The nanobody covered a patch of β-strands and neighbouring loops on a bacterial cupin domain-containing protein, where exposed hydrophobic side chains lay among arginines and glutamates. Every structure and every change in binding described here was computed, not measured.

Target sequence: MQYLNQAKSMIRKRPVPGLEGTMIHGESMTVASWTFVAGTALPEHSHPHEQIALVVEGELELTIGGDLHVLRSGDAAVIPGGTPHSARAVTICRVMDTFHPVREDFR

Starting nanobody: QVQLQESGGGLVQAGGSLRLSCAASGRISEFDIEGWFRQAPGKEREFVAAVLGEGDDKYNADSVKGRFTISRDNAKNTVSLQMNSLKPEDTAVYYCAAFVENPDSPKFKQYWGQGTQVTVSS

Numbering runs sequentially along each chain and follows no antibody scheme. At the start, the binder's Ile33 in CDR1 and its Phe99 and Phe108 in CDR3 gathered around target Ile92. CDR3 also made hydrogen bonds to target Glu57 and Arg94, while CDR2 lay along the target's stretch from Arg14 to Glu20. Each variant was made from the current lead, the best design up to that point, and compared with it.

Introducing isoleucine in place of Glu54 in the binder's CDR2 raised its predicted affinity. Neither side chain made steady contact with the target. Elsewhere, framework Phe37 and Phe47 gained contact with target Ile92 and Val37, respectively, while binder Leu52 left Val37. The benefit may have been indirect, since no contact at position 54 explained it. This variant became the current lead.

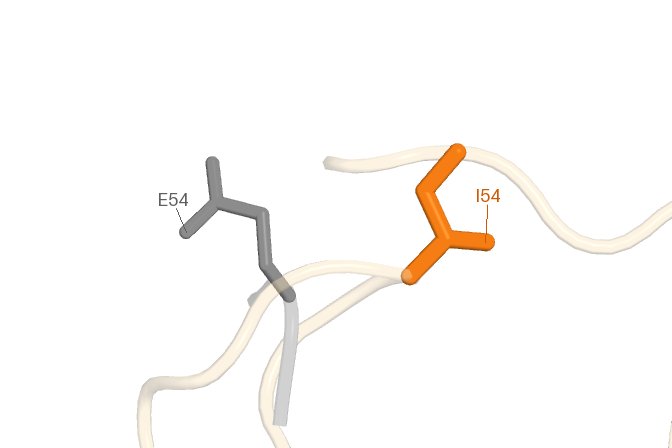
Isoleucine (orange) in place of binder Glu54 (gray), with no target residue, blue in other close-ups, near enough to be drawn. The close-ups each come from a single predicted structure, whose polar contacts are dashed; the description keeps to bonds found in a majority of the models.

Where glutamine was put in place of Asp57 in CDR2, the binder's computed affinity was roughly preserved. The aspartate had formed a salt bridge with target Arg14 but sat near the like charge of target Glu20. Glutamine simply rested against Arg14, and binder Phe37 lost touch with target Ile92. Removing an attraction and a repulsion together may have balanced out. The lead kept Asp57.

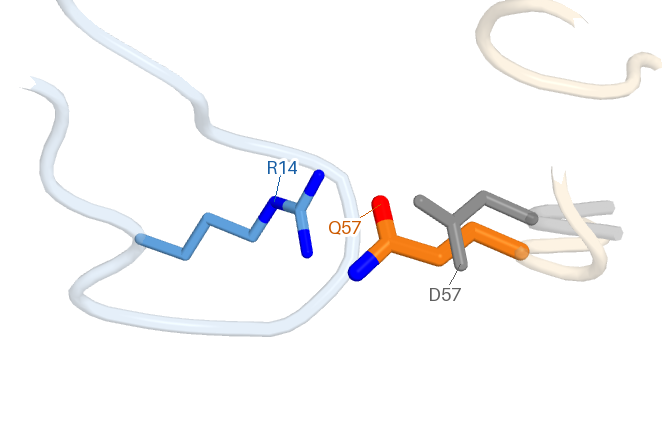
Glutamine in place of binder Asp57, beside target Arg14.

The variant with leucine in place of Ile33 in CDR1, modelled with the target, was seemingly a stronger binder. Isoleucine had touched target Thr35 and Ile92, whereas leucine touched Val37 and Ile92. The two isomers branch at different carbons, and leucine's shape probably suited this wholly hydrophobic pair of partners. The change was carried forward.

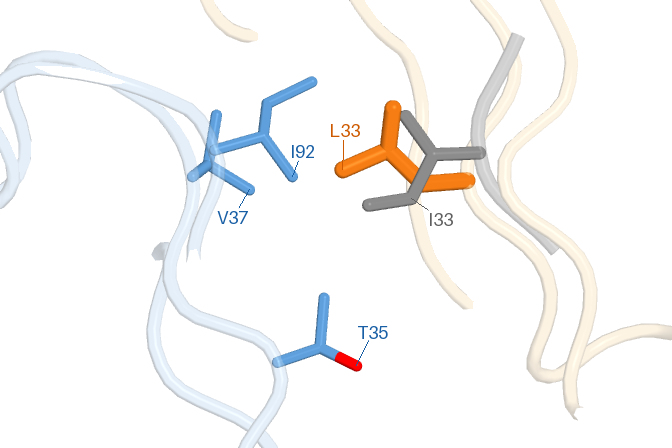
Leucine in place of binder Ile33, with target Thr35, Val37 and Ile92.

When leucine was introduced in place of Phe108 in CDR3, predicted binding weakened sharply. Phenylalanine had lain against target Thr35, Glu57, Ile92, Cys93 and Arg94, with a backbone hydrogen bond to Glu57. The variant could not be placed reliably on the target. A smaller, branched side chain presumably could not cover the surface spanned by the flat ring, and the change was dropped.

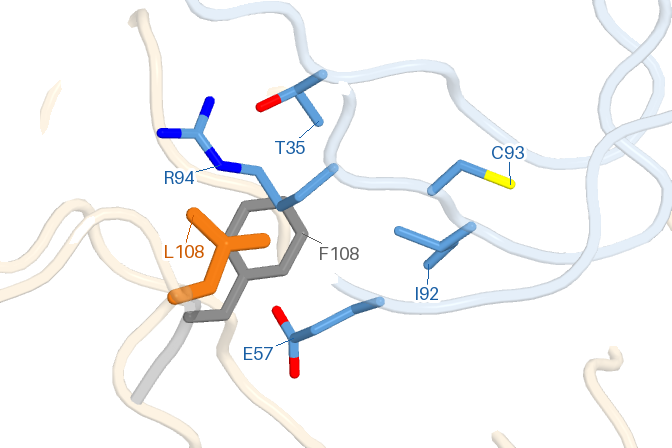
Leucine in place of binder Phe108, among target Thr35, Glu57, Ile92, Cys93 and Arg94.

For the variant with leucine in place of Phe31 and asparagine in place of Leu33, both in CDR1, computed affinity fell far below that of the current lead. Phe31 had leaned on target Arg12, and Leu33 on target Val37 and Ile92. No dependable complex emerged. A polar amide facing two hydrophobic side chains was a plausible cause, but the effects of the two changes could not be separated. Neither was kept.

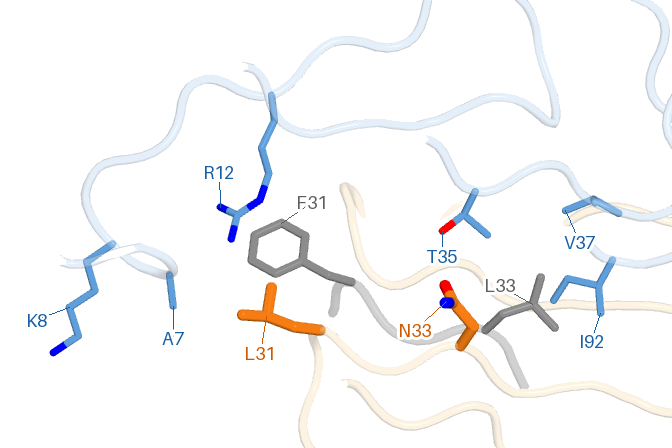
Leucine and asparagine in place of binder Phe31 and Leu33, near target Arg12, Thr35, Val37 and Ile92.

Introducing serine in place of the binder's Phe31 kept predicted affinity about level. Serine only grazed target Arg12, where the ring had rested, and binder Asp57 no longer sat close to target Glu20. The ring's contact with Arg12 therefore seemed dispensable, but with no clear gain the lead stayed as it was.

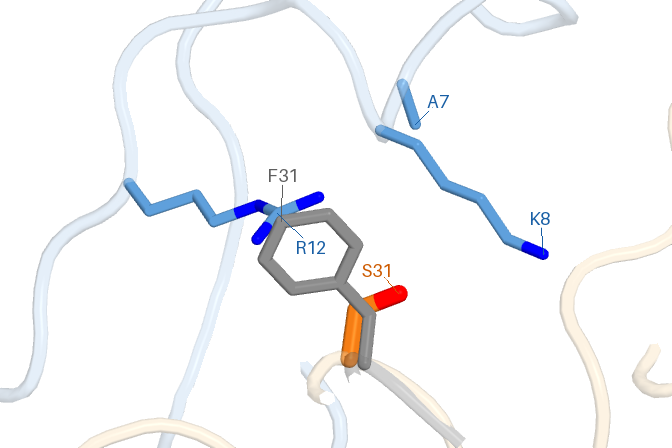
Serine in place of binder Phe31, with target Ala7, Lys8 and Arg12.

Where leucine stood in place of Phe99 in CDR3, modelled affinity dropped steeply. The ring had been part of the cluster around target Ile92, and without it the binder's position was uncertain. Hydrophobic character alone was apparently not enough here, perhaps because leucine has a shorter reach. Phe99 was retained.

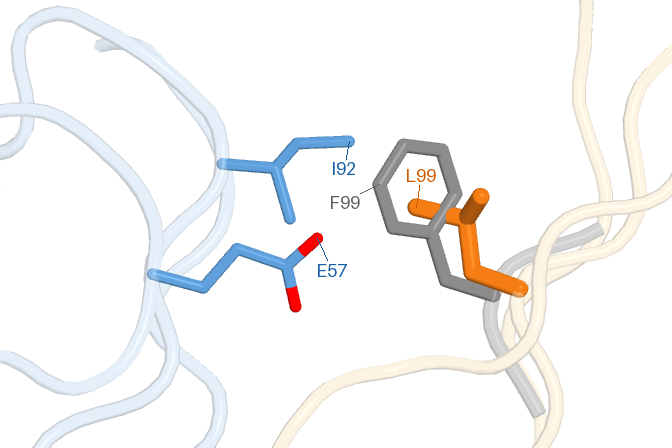
Leucine in place of binder Phe99, with target Glu57 and Ile92.

The variant with tyrosine in place of Phe31 in CDR1 was modelled as a far weaker binder and was set aside. It added only a hydroxyl to the ring that had met target Arg12, yet yielded no trustworthy bound structure. Since serine had been tolerated, the extra length seemed a likelier problem than polarity, though no contacts were available to confirm this.

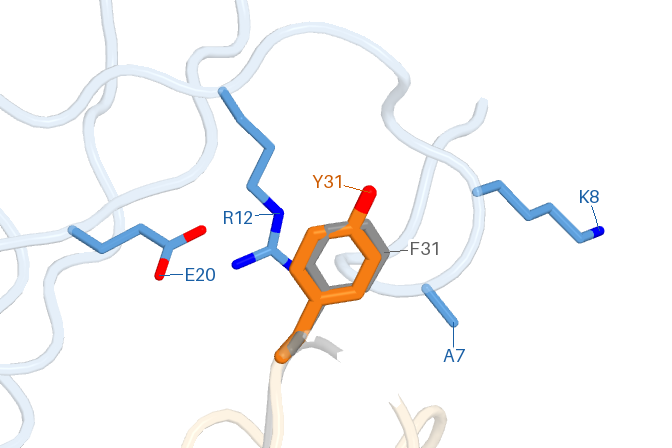
Tyrosine in place of binder Phe31, with target Ala7, Lys8, Arg12 and Glu20.

With tryptophan in place of Asp57 in CDR2, binding was predicted to weaken greatly. The change removed the charge that paired with target Arg14, and the binder found no well-defined position. Glutamine had given up the same salt bridge at little cost, so the bulk of the indole was the more likely culprit. Asp57 stayed.

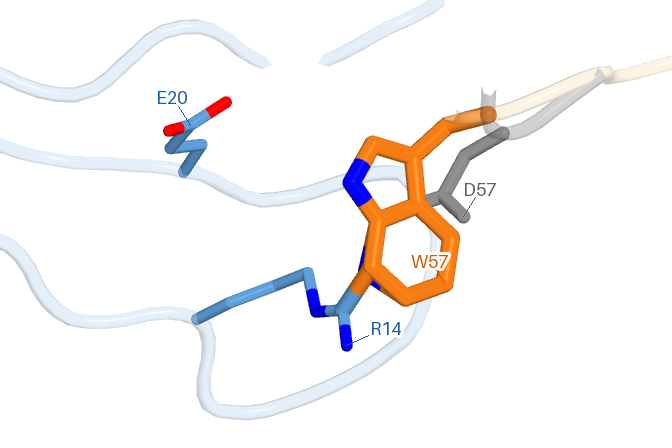
Tryptophan in place of binder Asp57, near target Arg14 and Glu20.

For the variant with phenylalanine in place of Gly55 in CDR2, computed affinity rose above that of the current lead. Glycine had made no lasting contact, but the ring settled against target Arg14 and Glu20. Binder Leu52 also gained contact with target Gly18 and Val37, and binder Asp57 met target Pro17 and was no longer close to Glu20. Aromatic rings can lie along an arginine's guanidinium group or a glutamate's methylenes, and such added packing probably helped. This variant became the lead.

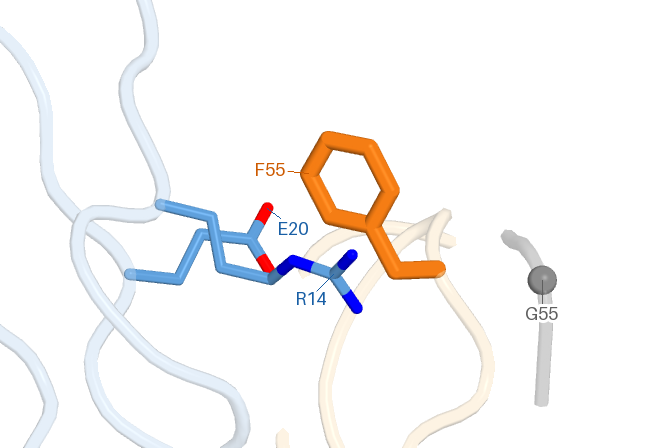
Phenylalanine in place of binder Gly55, with target Arg14 and Glu20.

Introducing asparagine in place of Gln110 in CDR3 greatly lowered predicted affinity. Glutamine had hydrogen-bonded to target Glu57, and the variant had no reliable binding mode. Asparagine carries the same amide on a chain one carbon shorter, so it may have fallen short of that partner. The change was rejected.

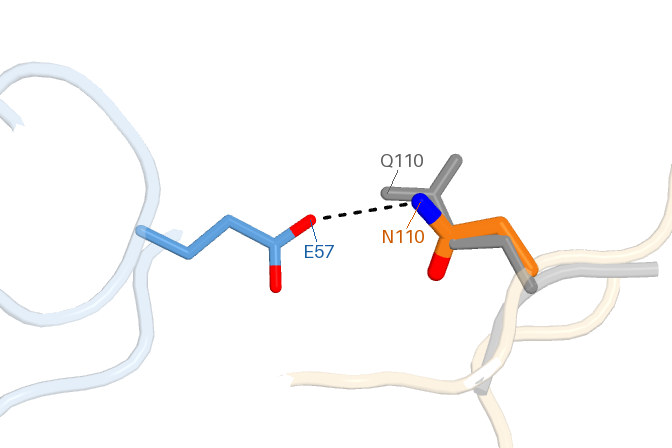
Asparagine in place of binder Gln110, beside target Glu57.

Where leucine was put in place of the binder's Phe99, now in the lead carrying Phe55, computed affinity again fell a long way. This time leucine was seen touching target Ile92, as the ring had. Binder Glu101 even gained a salt bridge with target Arg12, and binder Lys107 met target Glu57. These contacts did not explain the loss, and the lead was unchanged.

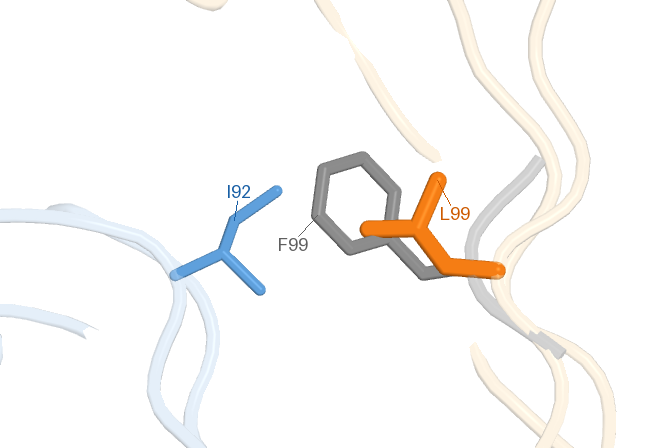
Leucine in place of binder Phe99, beside target Ile92.

The variant with glycine in place of Asp56 in CDR2 and tryptophan in place of Phe108 in CDR3 appeared, as modelled, to bind more strongly. Position 56 had no steady contact before or after. Tryptophan kept all the phenylalanine's partners and the backbone hydrogen bond to target Glu57. Binder Asp32 gained a salt bridge with target Arg94, binder Phe47 reached target Val37, and binder Ile54 took over from Phe31 against target Arg12, while binder Leu52 left target Gly18 and Thr35. The larger ring may have filled its site better, or glycine may have relaxed CDR2, but neither change was tested alone. Both were carried forward.

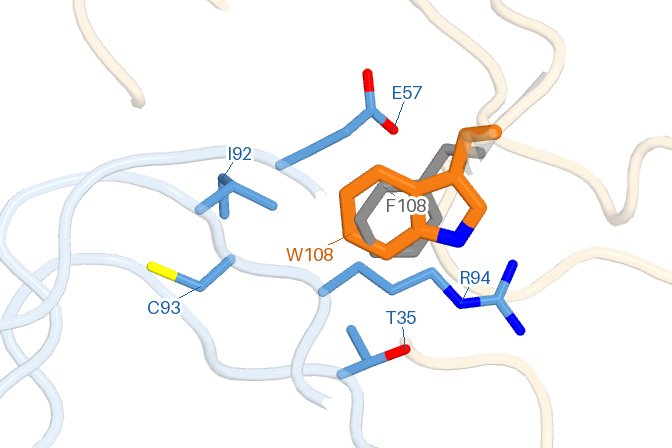
Tryptophan in place of binder Phe108, among target Thr35, Glu57, Ile92, Cys93 and Arg94.

When the binder received threonine in place of Gly53 in CDR2 and leucine in place of Phe99 in CDR3, predicted binding weakened severely. Glycine had made a backbone hydrogen bond to target Glu20, which threonine hardly reached, and leucine only brushed target Ile92. Two separate parts of the interface had loosened, so either could have contributed. Both changes were discarded.

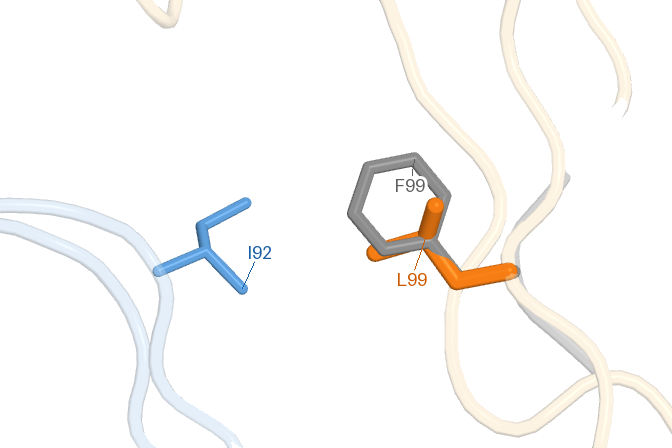
Leucine in place of binder Phe99 in the double variant, with target Ile92.

For the variant with only threonine in place of the binder's Gly53, computed affinity fell far below the current lead's. The backbone hydrogen bond to target Glu20 again gave way to a glancing contact, so this change was damaging by itself. Glycine allows tight approaches and backbone angles that a β-branched residue resists, and the loop probably needed one or the other. Gly53 remained.

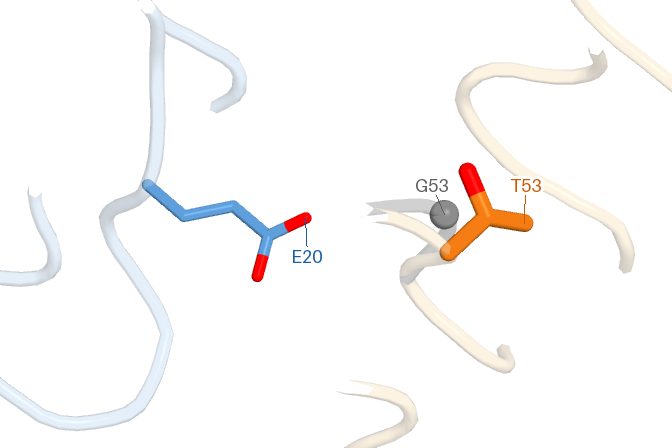
Threonine in place of binder Gly53, beside target Glu20.

Introducing leucine in place of Phe99 together with asparagine in place of Gln110 lowered the binder's predicted affinity by a wide margin. These CDR3 residues had packed against target Ile92 and hydrogen-bonded to target Glu57, respectively, and shortening both left no credible complex. Each change had already fared badly alone in earlier leads, and the pair was not kept.

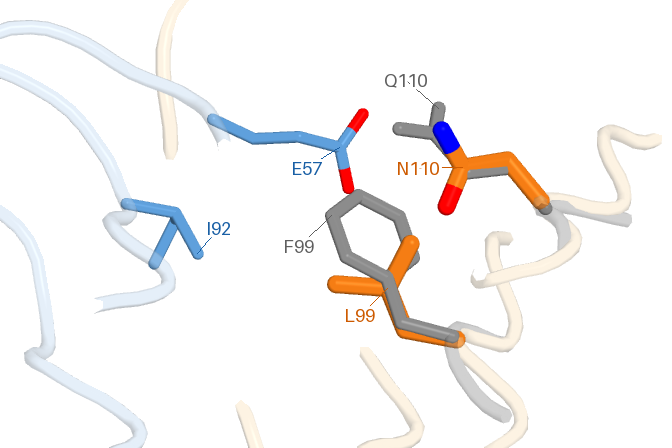
Leucine and asparagine in place of binder Phe99 and Gln110, laid onto the earlier design's pose with target Glu57 and Ile92.

Where asparagine alone stood in place of the binder's Gln110, now alongside Trp108, modelled affinity dropped heavily. Asparagine hydrogen-bonded to target Arg94 instead of Glu57, and the binder shifted. Arg94 lost its salt bridge with binder Asp32 and its hydrogen bond with the backbone of binder Pro106, and binder Ile54 left target Gly21. Binder Phe31 and Leu52 regained target Arg12 and Thr35, respectively, apparently without making up the loss. The lead kept glutamine, whose length seemed to help hold it in register.

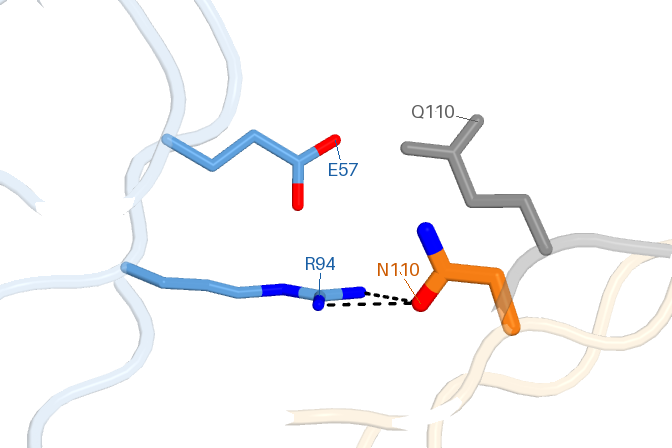
Asparagine in place of binder Gln110, with target Glu57 and Arg94.

The variant with lysine in place of Tyr59 in CDR2 was predicted to be a much weaker binder. Tyrosine had rested on target Pro17, Gly18 and Val37 and hydrogen-bonded to the backbone of Gly18. With lysine, the arrangement of the complex was in doubt. A flexible, charged chain was probably a poor substitute for a rigid ring that both packed and positioned a hydroxyl. Tyr59 was retained.

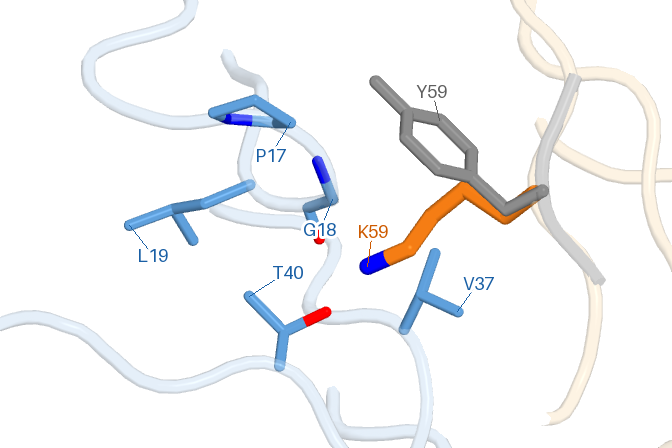
Lysine in place of binder Tyr59, laid onto the earlier design's pose near target Pro17, Gly18 and Val37.

With serine in place of Asn102 in CDR3, computed binding became far weaker. Neither residue touched the target steadily, but binder Phe99 lost its contact with target Ile92. Asparagine may have supported the loop shape that presented that ring. The change was not adopted.

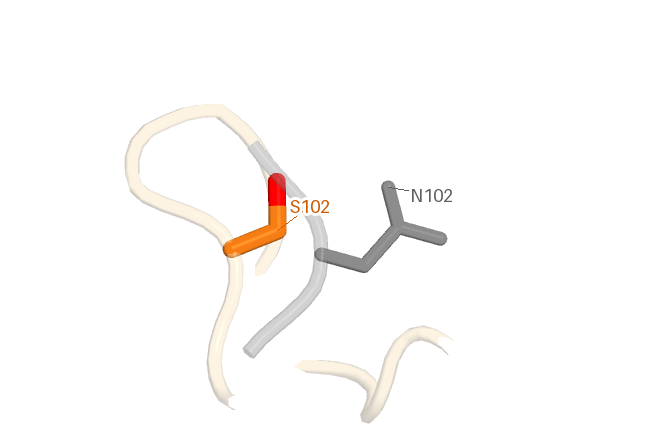
Serine in place of binder Asn102, with no target residue near enough to be drawn.

The best design overall carried leucine in place of Ile33, isoleucine in place of Glu54, phenylalanine in place of Gly55, glycine in place of Asp56 and tryptophan in place of Phe108. It was predicted to bind far better than the starting nanobody, and its interface was modelled with confidence.

Final nanobody: QVQLQESGGGLVQAGGSLRLSCAASGRISEFDLEGWFRQAPGKEREFVAAVLGIFGDKYNADSVKGRFTISRDNAKNTVSLQMNSLKPEDTAVYYCAAFVENPDSPKWKQYWGQGTQVTVSS

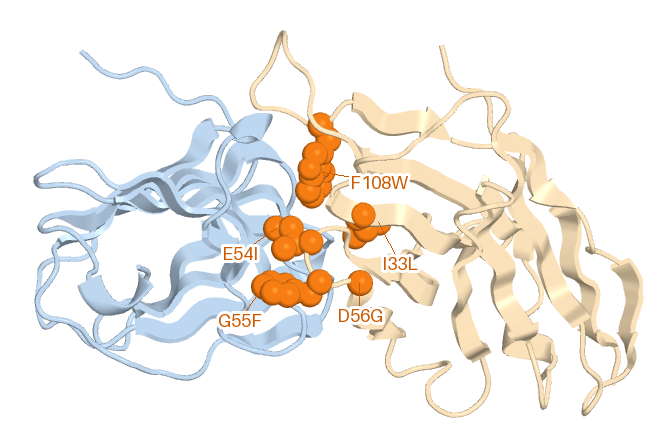
The final complex, with the target in pale blue, the binder in pale orange and the side chains that differ from the start as orange spheres.

The predictions favored a binder that surrounded target Ile92 with hydrophobic side chains: leucine at 33, phenylalanine at 99 and a large aromatic ring at 108, backed by framework Phe37 and Phe47. Tryptophan served at 108 in the best design, though its contribution was never separated from that of glycine at 56. Beside this cluster, they favored glutamine at binder position 110, long enough to hydrogen-bond to target Glu57.

Along the target's stretch from Arg12 to Gly21, the predictions favored a CDR2 with glycine at 53 for the backbone hydrogen bond to target Glu20, isoleucine at 54 and phenylalanine at 55 against the long charged side chains, and tyrosine at 59 over target Pro17 and Gly18. The binder's charge at 57 and ring at 31 appeared optional, but tryptophan at 57 and tyrosine at 31 were strongly disfavored. The other changes to avoid were leucine at 99 or 108, asparagine at 110, threonine at 53, lysine at 59 and serine at 102, a position that seemed to matter without steadily touching the target.